# Editing an antibody against a DUF6310 protein

The target was a DUF6310 domain-containing protein from Cystobacterineae, possibly just one domain of it. Its site spanned helices and a strand, combining nonpolar surface with a mostly acidic patch.

Target sequence: MNGKNFDALQLATRTLWEVKTDNFDTYSPFLRKQAVENQLPGLLYERELARACGFDFKVGVRSAAHKAALIARDDSLDVVVMDWC

Starting antibody Fv: VH: EVQLVESGGGLVQPGGSLRLSCVASGLTSSAYALSWVRQAPGKGLEWVSAIIISGGSTYYSDSVKGRFTISRDSSMNTLYLQMDSLRVEDTAVYFCARERLIPRPRRQGIGRYFDYWGQGTLVTVSS VL: QSVVTQPPSVSAAPGQKVTISCSGGSFNIGKYAVSWYQQLPGTAPKLLIYDNNKRPSGIPDRFSGSKSGTSATLDITGLQTGDEADYYCGTRDDNAVGLVFGGGTKLTVL

Here is the predicted structure of the unmutated complex.
Amino acid sequence: MNGKNFDALQLATRTLWEVKTDNFDTYSPFLRKQAVENQLPGLLYERELARACGFDFKVGVRSAAHKAALIARDDSLDVVVMDWC
Amino acid sequence: EVQLVESGGGLVQPGGSLRLSCVASGLTSSAYALSWVRQAPGKGLEWVSAIIISGGSTYYSDSVKGRFTISRDSSMNTLYLQMDSLRVEDTAVYFCARERLIPRPRRQGIGRYFDYWGQGTLVTVSS
Amino acid sequence: QSVVTQPPSVSAAPGQKVTISCSGGSFNIGKYAVSWYQQLPGTAPKLLIYDNNKRPSGIPDRFSGSKSGTSATLDITGLQTGDEADYYCGTRDDNAVGLVFGGGTKLTVL
Repeated sequence: MNGKNFDALQLATRTLWEVKTDNFDTYSPFLRKQAVENQLPGLLYERELARACGFDFKVGVRSAAHKAALIARDDSLDVVVMDWC
Repeated sequence: EVQLVESGGGLVQPGGSLRLSCVASGLTSSAYALSWVRQAPGKGLEWVSAIIISGGSTYYSDSVKGRFTISRDSSMNTLYLQMDSLRVEDTAVYFCARERLIPRPRRQGIGRYFDYWGQGTLVTVSS
Repeated sequence: QSVVTQPPSVSAAPGQKVTISCSGGSFNIGKYAVSWYQQLPGTAPKLLIYDNNKRPSGIPDRFSGSKSGTSATLDITGLQTGDEADYYCGTRDDNAVGLVFGGGTKLTVL
């Protein structure tokens, strides 16, 4: 798998991604809450700017717990647990 | 050919209000954001607020949230910043700037940058 | 208290080269593209470099940018007295909505 294949797929689907690399499962409950509170406004900004430019928008995270925490705050985000290679 | 012209700055007491304007010309699409970026005297640049031109969603830094309101007129060529409950630390030159998005591969993060800036309008908050 | 840092000042003689650094971390420069802005005395910022190393139209090629790891650099060669300005890097940060800027670097051409 190389970067050119990702670029071609991204262009074909007109989808932009924001990838969060947090090791969320290692966070305390306080840090989990703080991380999501800090991340959410910026993710919404990115989504709306991407939409303004004619792109769909997805958020990639490392764990199901991170996805669930984001969706609990805003269920309109398209969050995907990614296979990290 | 893009031009951004700010106005409405002035001297105001703490707790007071001002309304800044930014008249934009030469913009031919809606695929961008317009932002207010400020610079306190002798200090660096600080992003303040933005509006996504398509769809009209608004965003604020934590330092101004709840006190400042960004908006546009119905003609879509003038940006406003209503500043309420002003504090001495809000003293700055306020710039209007256009923000563009750069598509990048999934793992490299979306790029953003300000390609056009106005000349700024000075807000002084002092007793 | 900038999340990205720049040296407060650099200087060099006309015709020489300077390098201005912008240092950050894995949640900003290590991940996101960097842009550079020139602010001449008494004026607004002007875009010099975007997407790490791209020049907008009208910016001469003696200005160049690069990024490695969690650090970015702006190189200016063939220094001219008109290059005296403050220079800011800007990037995204995972914990911020808007662009975050470095504290700025004052370039003096002696």

Numbering is sequential along each chain. Binder residues are labelled heavy-chain or light-chain, and all others belong to the target.

At the start, the heavy chain surrounded Tyr45 and Leu49 on a target helix, and its CDR-H3 loop reached across to Phe6 and Trp17. The light chain faced Glu18, Lys20 and Glu46. All structures and binding effects here were computed, and experiments would be needed to confirm them.

## Mutant 1: phenylalanine in place of heavy-chain Arg104

Once phenylalanine was introduced, the antibody was predicted to bind more loosely. The arginine's backbone had hydrogen-bonded to Gln10, whereas phenylalanine found no steady partner. Despite new contacts elsewhere in CDR-H3, heavy-chain Arg106 lost Trp17 and Met82, suggesting an unfavorable loop shift.

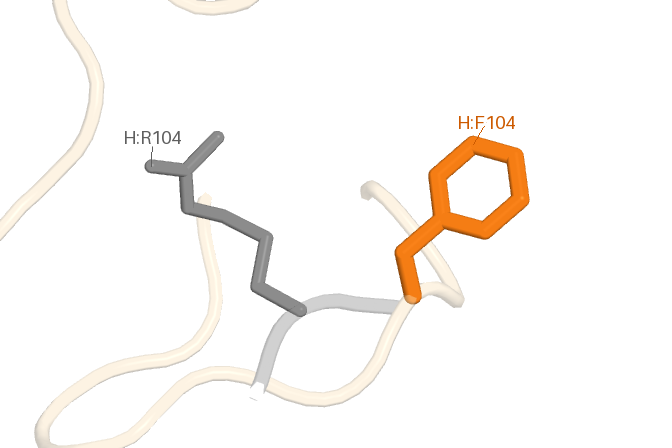
Phenylalanine (orange) in place of heavy-chain Arg104 (gray), with no target residue (otherwise blue) near enough to draw. Each close-up shows one of several predicted models, with close polar atoms joined by dashes; only those that persist from model to model count as bonds in the text.

## Mutant 2: leucine in place of heavy-chain Ser54

Predicted affinity with leucine showed a steep decline from the running best. Both side chains rested against Ala52 from CDR-H2, so the contacts did not explain the loss.

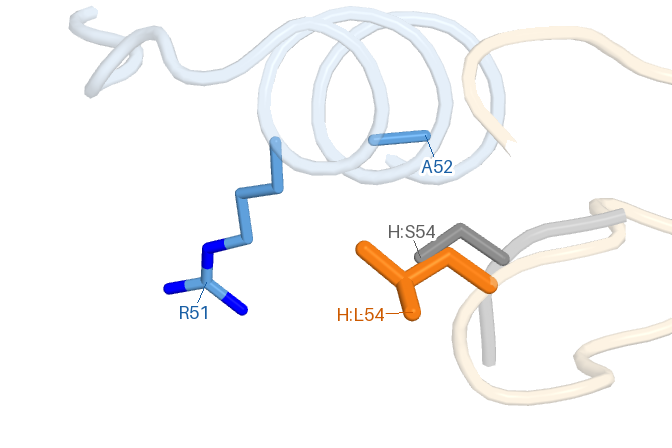
Leucine in place of heavy-chain Ser54, beside target Arg51 and Ala52.

## Mutant 3: tyrosine in place of heavy-chain Ala31

For this CDR-H1 edit, the computed consequence was weaker binding. Tyrosine kept alanine's contact with Cys53 and added Ala52, but heavy-chain Leu101 lost Leu16, and heavy-chain Arg106 lost Trp17 and Met82. Those losses may have outweighed the local gain.

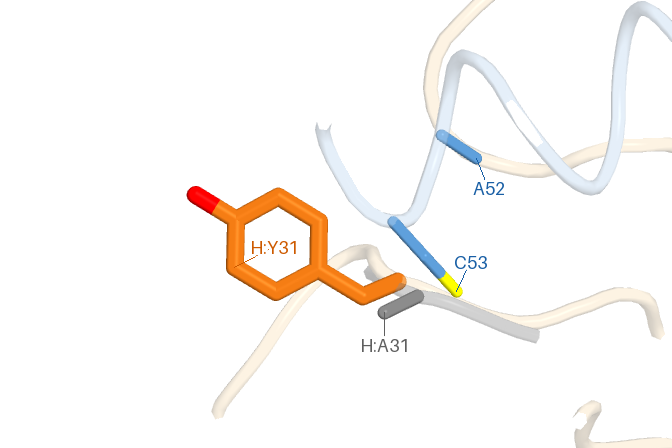
Tyrosine in place of heavy-chain Ala31, beside target Ala52 and Cys53.

## Mutant 4: phenylalanine, arginine and serine in place of heavy-chain Tyr32, Ile52 and Arg112

With these edits, the antibody was expected to bind far more loosely. The tyrosine had only grazed Leu49, but the isoleucine had covered Tyr45, Glu48 and Leu49, and the original arginine had formed a salt bridge with Glu46. The mutant could not be placed reliably, so lost packing and charge pairing were only possible causes.

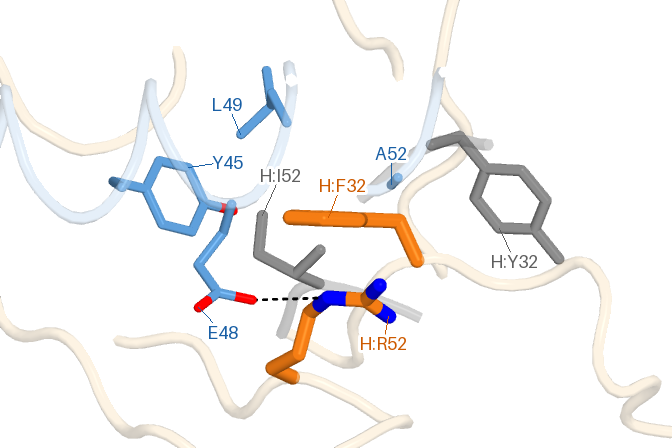
Arginine and phenylalanine in place of heavy-chain Ile52 and Tyr32, near target Tyr45, Glu48 and Leu49.

## Mutant 5: tryptophan, tyrosine and tryptophan in place of heavy-chain Pro103, Pro105 and Arg112

Modelled affinity fell far below the running best. The prolines had touched Phe55 and Asp7, and the arginine had paired with Glu46. No trustworthy complex emerged. Because proline restricts the backbone, these aromatics may have changed the shape of CDR-H3 as well as removing a charge.

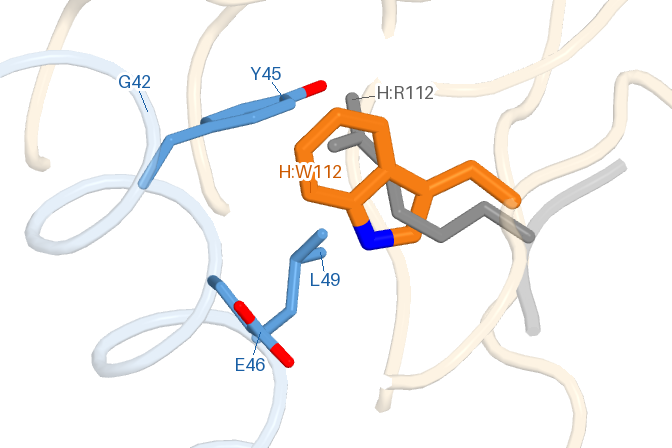
Tryptophan in place of heavy-chain Arg112, near target Tyr45, Glu46 and Leu49.

## Mutant 6: asparagine, lysine and proline in place of heavy-chain Pro103, Arg106 and Ile110

The predicted consequence was much worse binding. The original proline had met Phe55, the arginine Phe6, Trp17 and Met82, and the isoleucine Leu16 and Phe57. All three edits thus affected contacts with nonpolar surface, although the mutant's position was too uncertain to show which survived.

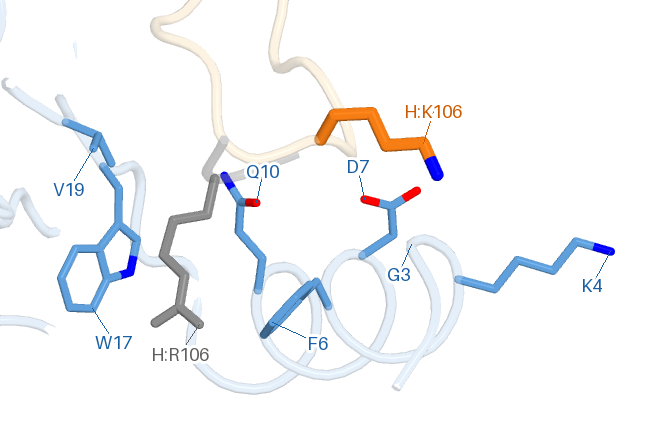
Lysine in place of heavy-chain Arg106, overlaid on the earlier pose near target Phe6, Gln10 and Trp17.

## Mutant 7: aspartate and glycine in place of heavy-chain Ser30 and Arg106, phenylalanine in place of light-chain Arg92

Once these edits were made, the modelled antibody bound more loosely. Aspartate, like serine, only brushed Ala52. Glycine gave up the contacts with Phe6, Gln10, Trp17 and Met82. Phenylalanine still touched Glu46 but could not replace the salt bridges to it and Glu18. Either loss could have contributed.

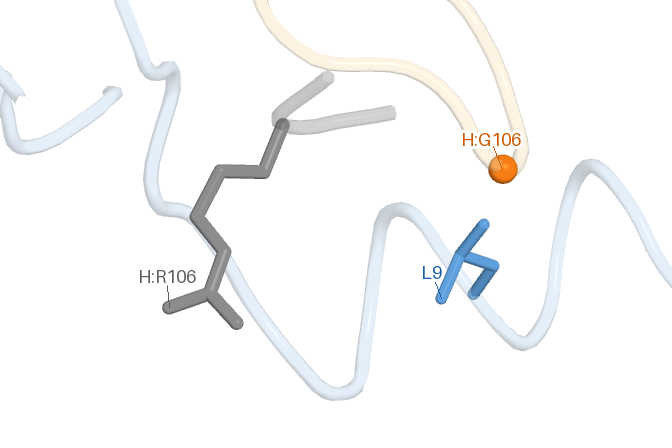
Glycine in place of heavy-chain Arg106 near target Leu9, with the old binder overlaid on the new pose.

## Mutant 8: lysine and phenylalanine in place of heavy-chain Ile52 and Tyr59, asparagine in place of light-chain Tyr32

Computed affinity dropped sharply from the running best. Both heavy-chain residues had lain against Tyr45, and the light-chain tyrosine had hydrogen-bonded to Glu18 and Lys20. A charge in isoleucine's nonpolar setting may have been costly, but there was no dependable structure to check.

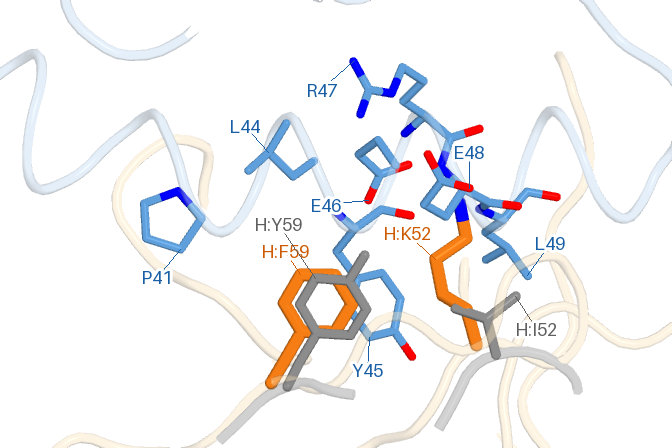
Lysine and phenylalanine in place of heavy-chain Ile52 and Tyr59, overlaid on the earlier pose near target Leu44, Tyr45 and Leu49.

## Mutant 9: isoleucine and tyrosine in place of heavy-chain Leu101 and Arg106, arginine in place of light-chain Tyr32

The predicted consequence was improved binding, and this mutant replaced the starting design as the running best.

Heavy-chain Tyr106 kept the packing with Phe6, Trp17 and Met82 and added Val19, while its backbone hydrogen bond moved from Gln10 to Asp7. An aromatic ring plausibly suited that nonpolar patch. Heavy-chain Ile101 kept Leu49 and traded Leu16 and Ala50 for Cys53. Light-chain Arg32 replaced tyrosine's hydrogen bonds with a salt bridge to Glu18, though it lay near the positive Lys20. No single edit could be credited.

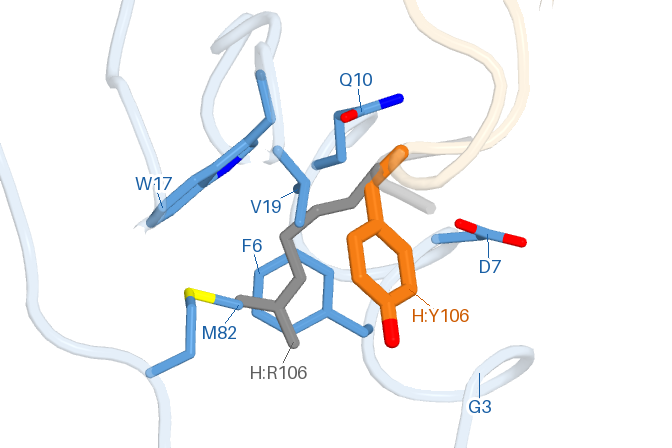
Tyrosine in place of heavy-chain Arg106, among target Phe6, Trp17, Val19 and Met82.

## Mutant 10: aspartate in place of heavy-chain Tyr59

With aspartate in CDR-H2, the antibody was predicted to bind far more loosely. Tyrosine had covered Leu44 and Tyr45 and hydrogen-bonded to the Leu44 backbone. Aspartate scarcely reached Pro41 and Tyr45, and heavy-chain Ala33 and Glu99 also lost their packing with Tyr45. A short, charged group apparently could not maintain the enclosure around that ring.

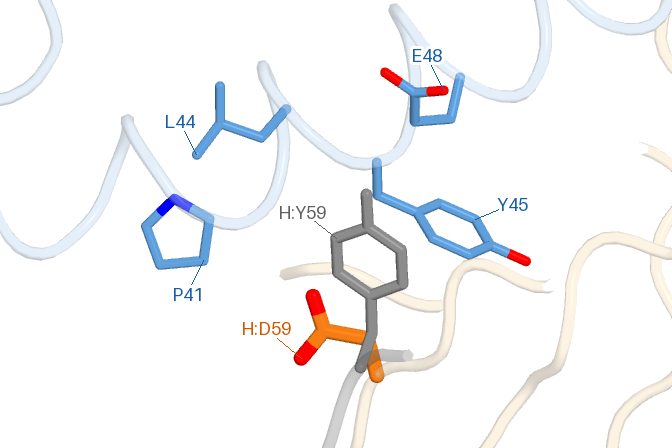
Aspartate in place of heavy-chain Tyr59, near target Pro41, Leu44 and Tyr45.

## Mutant 11: glutamine in place of heavy-chain Ser30

Expected affinity showed no real departure from the running best, which was retained. Both residues merely skimmed Ala52. Heavy-chain Tyr59 lost its hydrogen bond to Leu44, suggesting that this bond mattered less than the ring's packing.

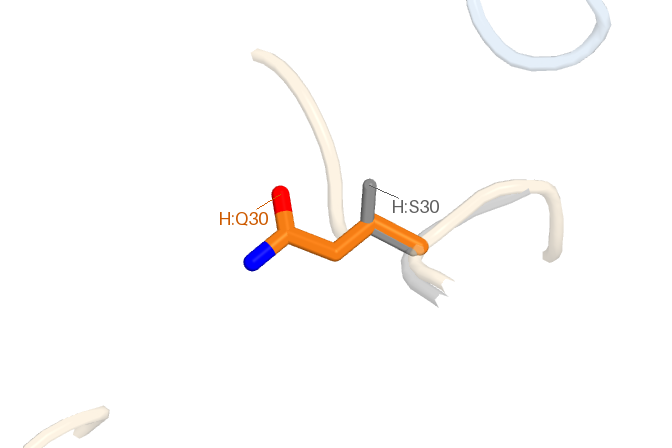
Glutamine in place of heavy-chain Ser30, with no target residue near enough to draw.

## Mutant 12: arginine, arginine and serine in place of heavy-chain Glu99, Gly109 and Arg112

These CDR-H3 edits greatly worsened computed binding. The glutamate had hydrogen-bonded to Tyr45, the glycine had lightly touched Trp17 and Glu18, and the original arginine had paired with Glu46. New arginines elsewhere apparently did not compensate, although no reliable binding arrangement was found.

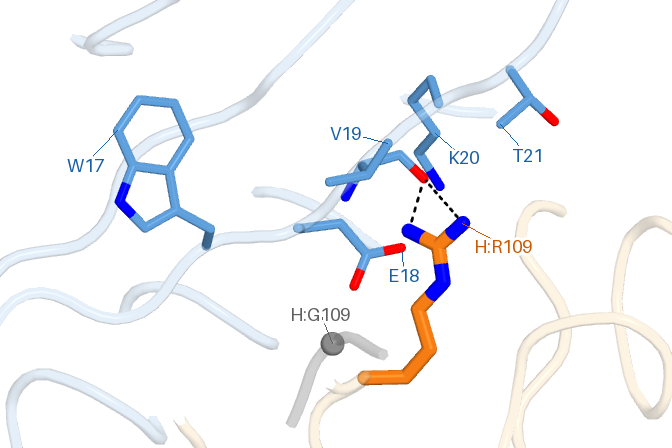
Arginine in place of heavy-chain Gly109, near target Trp17, Glu18 and Lys20.

## Mutant 13: tryptophan and arginine in place of heavy-chain Tyr59 and Ile101, serine in place of light-chain Asp94

Once edited this way, the antibody was expected to bind much more loosely. The tyrosine had contacted Leu44 and Tyr45, the isoleucine Leu49 and Cys53, and the aspartate Lys20. Extra bulk or buried charge against the helix was a possible cause, but the new contacts could not be established.

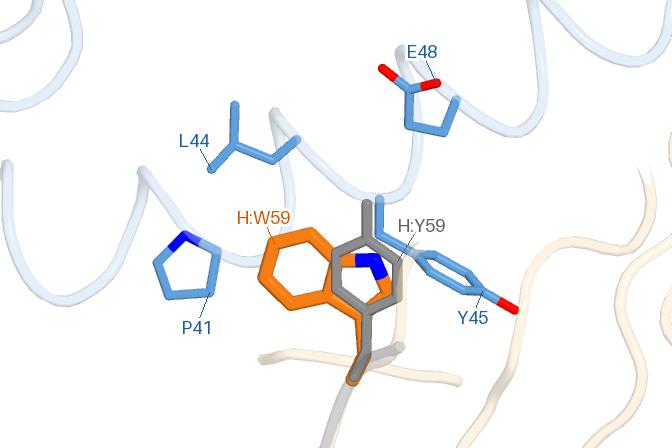
Tryptophan in place of heavy-chain Tyr59, overlaid on the earlier pose near target Leu44 and Tyr45.

## Mutant 14: glycine in place of light-chain Asp94

Predicted affinity improved over the running best, and this CDR-L3 edit was carried forward. Aspartate had formed a salt bridge with Lys20 but sat near the negative Glu18 and Asp22. Glycine hardly touched Lys20, while light-chain Lys31 gained a salt bridge to Glu18 and heavy-chain Tyr106 a backbone hydrogen bond to Gln10. Relief of repulsion, together with the new contacts, probably outweighed the lost pairing.

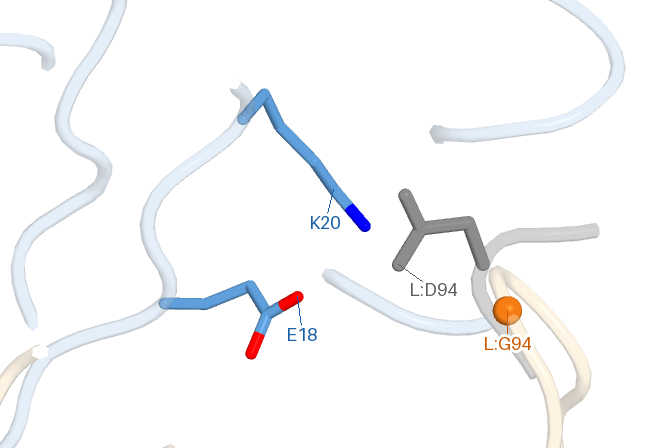
Glycine in place of light-chain Asp94, near target Glu18 and Lys20.

## Mutant 15: asparagine in place of heavy-chain Arg112

The modelled consequence was far weaker binding. Arginine had lain against Tyr45 and formed a salt bridge with Glu46, whereas the shorter, neutral asparagine only grazed Tyr45 and Leu49. Heavy-chain Ala33 and Ala50 also lost Tyr45, so arginine seemed to help seat the surrounding interface.

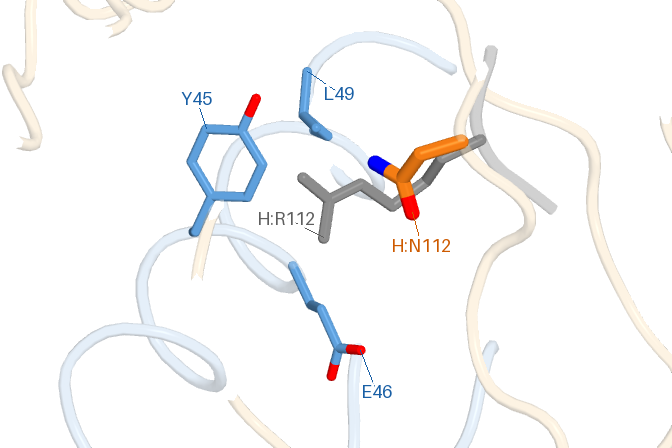
Asparagine in place of heavy-chain Arg112, near target Tyr45, Glu46 and Leu49.

## Mutant 16: histidine in place of heavy-chain Arg112

With histidine installed, the antibody was predicted to bind far more loosely. Histidine still touched Tyr45 and Glu46, but a hydrogen bond replaced the salt bridge, and light-chain Arg92 lost its pairing with Glu18. As histidine is mostly uncharged at neutral pH, this result and the asparagine one pointed to a need for positive charge and reach.

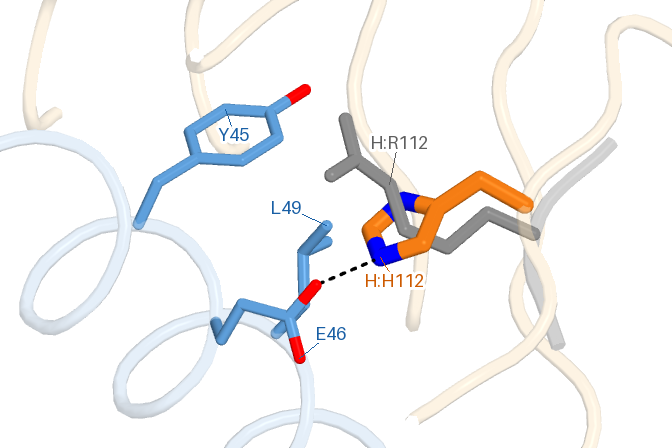
Histidine in place of heavy-chain Arg112, near target Tyr45, Glu46 and Leu49.

## Mutant 17: threonine, proline and isoleucine in place of heavy-chain Ser35, Arg104 and Tyr106

Computed affinity declined steeply from the running best. Threonine, like serine, made only marginal contact with Tyr45. Proline lost the backbone hydrogen bond to Gln10, and isoleucine left Phe6, Trp17, Val19 and Met82, just brushing Asp7. Release of this stretch of CDR-H3 was a likely cause, though no edit was isolated.

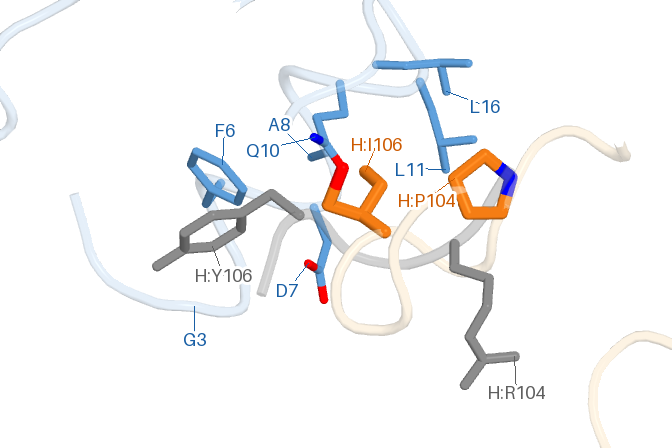
Isoleucine and proline in place of heavy-chain Tyr106 and Arg104, near target Phe6, Asp7 and Gln10.

## Mutant 18: tyrosine in place of light-chain Arg32

For this reversion, predicted binding held about level, and arginine was retained. Tyrosine exchanged the Glu18 salt bridge for a hydrogen bond and packing, without putting a positive charge near Lys20. This hinted that the ninth mutant's gain came from its heavy-chain edits, although the background had since changed.

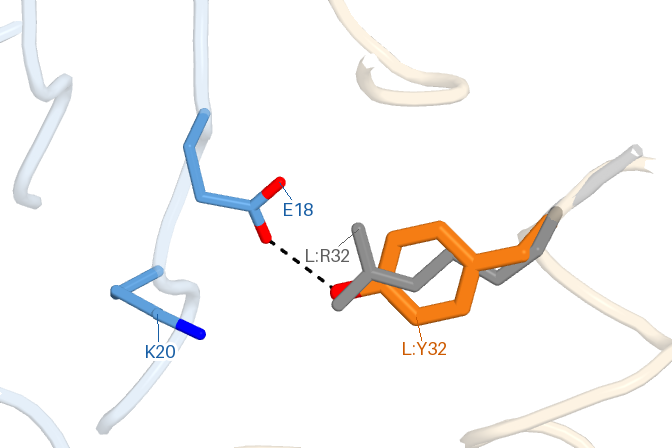
Tyrosine in place of light-chain Arg32, near target Glu18 and Lys20.

## The resulting design

Mutant 14 was the overall best, carrying heavy-chain Ile101 and Tyr106 with light-chain Arg32 and Gly94. It was predicted to bind far better than the start, with moderate confidence in the modelled interface.

Final sequence: VH: EVQLVESGGGLVQPGGSLRLSCVASGLTSSAYALSWVRQAPGKGLEWVSAIIISGGSTYYSDSVKGRFTISRDSSMNTLYLQMDSLRVEDTAVYFCARERIIPRPYRQGIGRYFDYWGQGTLVTVSS VL: QSVVTQPPSVSAAPGQKVTISCSGGSFNIGKRAVSWYQQLPGTAPKLLIYDNNKRPSGIPDRFSGSKSGTSATLDITGLQTGDEADYYCGTRDGNAVGLVFGGGTKLTVL

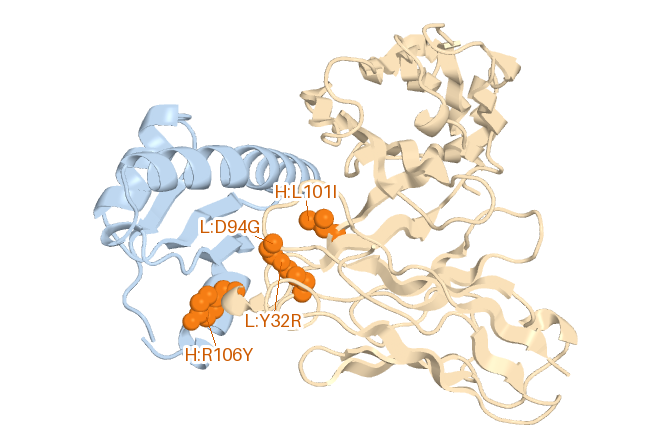
The final complex, with the target pale blue, the binder pale orange and side chains that differ from the start as orange spheres.

## What this target wanted from a binder

The predictions favored enclosing target Tyr45 with small heavy-chain Ala33 and Ala50, nonpolar heavy-chain Ile52, aromatic heavy-chain Tyr59 and a hydrogen bond from heavy-chain Glu99. Single edits most clearly supported keeping the ring of heavy-chain Tyr59 and the long, positive heavy-chain Arg112 opposite Glu46.

In CDR-H3, the favored design set heavy-chain Ile101, Pro103, Tyr106 and Ile110 against nonpolar surface, although these positions were tested only in combinations. Around Glu18, the models preferred positive or hydrogen-bonding partners at light-chain positions 31, 32 and 92, and glycine over aspartate at light-chain position 94.

The predictions argued against larger side chains at heavy-chain positions 31 and 54, against replacing heavy-chain Arg104 or Arg112, and, more tentatively, against positive charge at heavy-chain positions 52 and 101.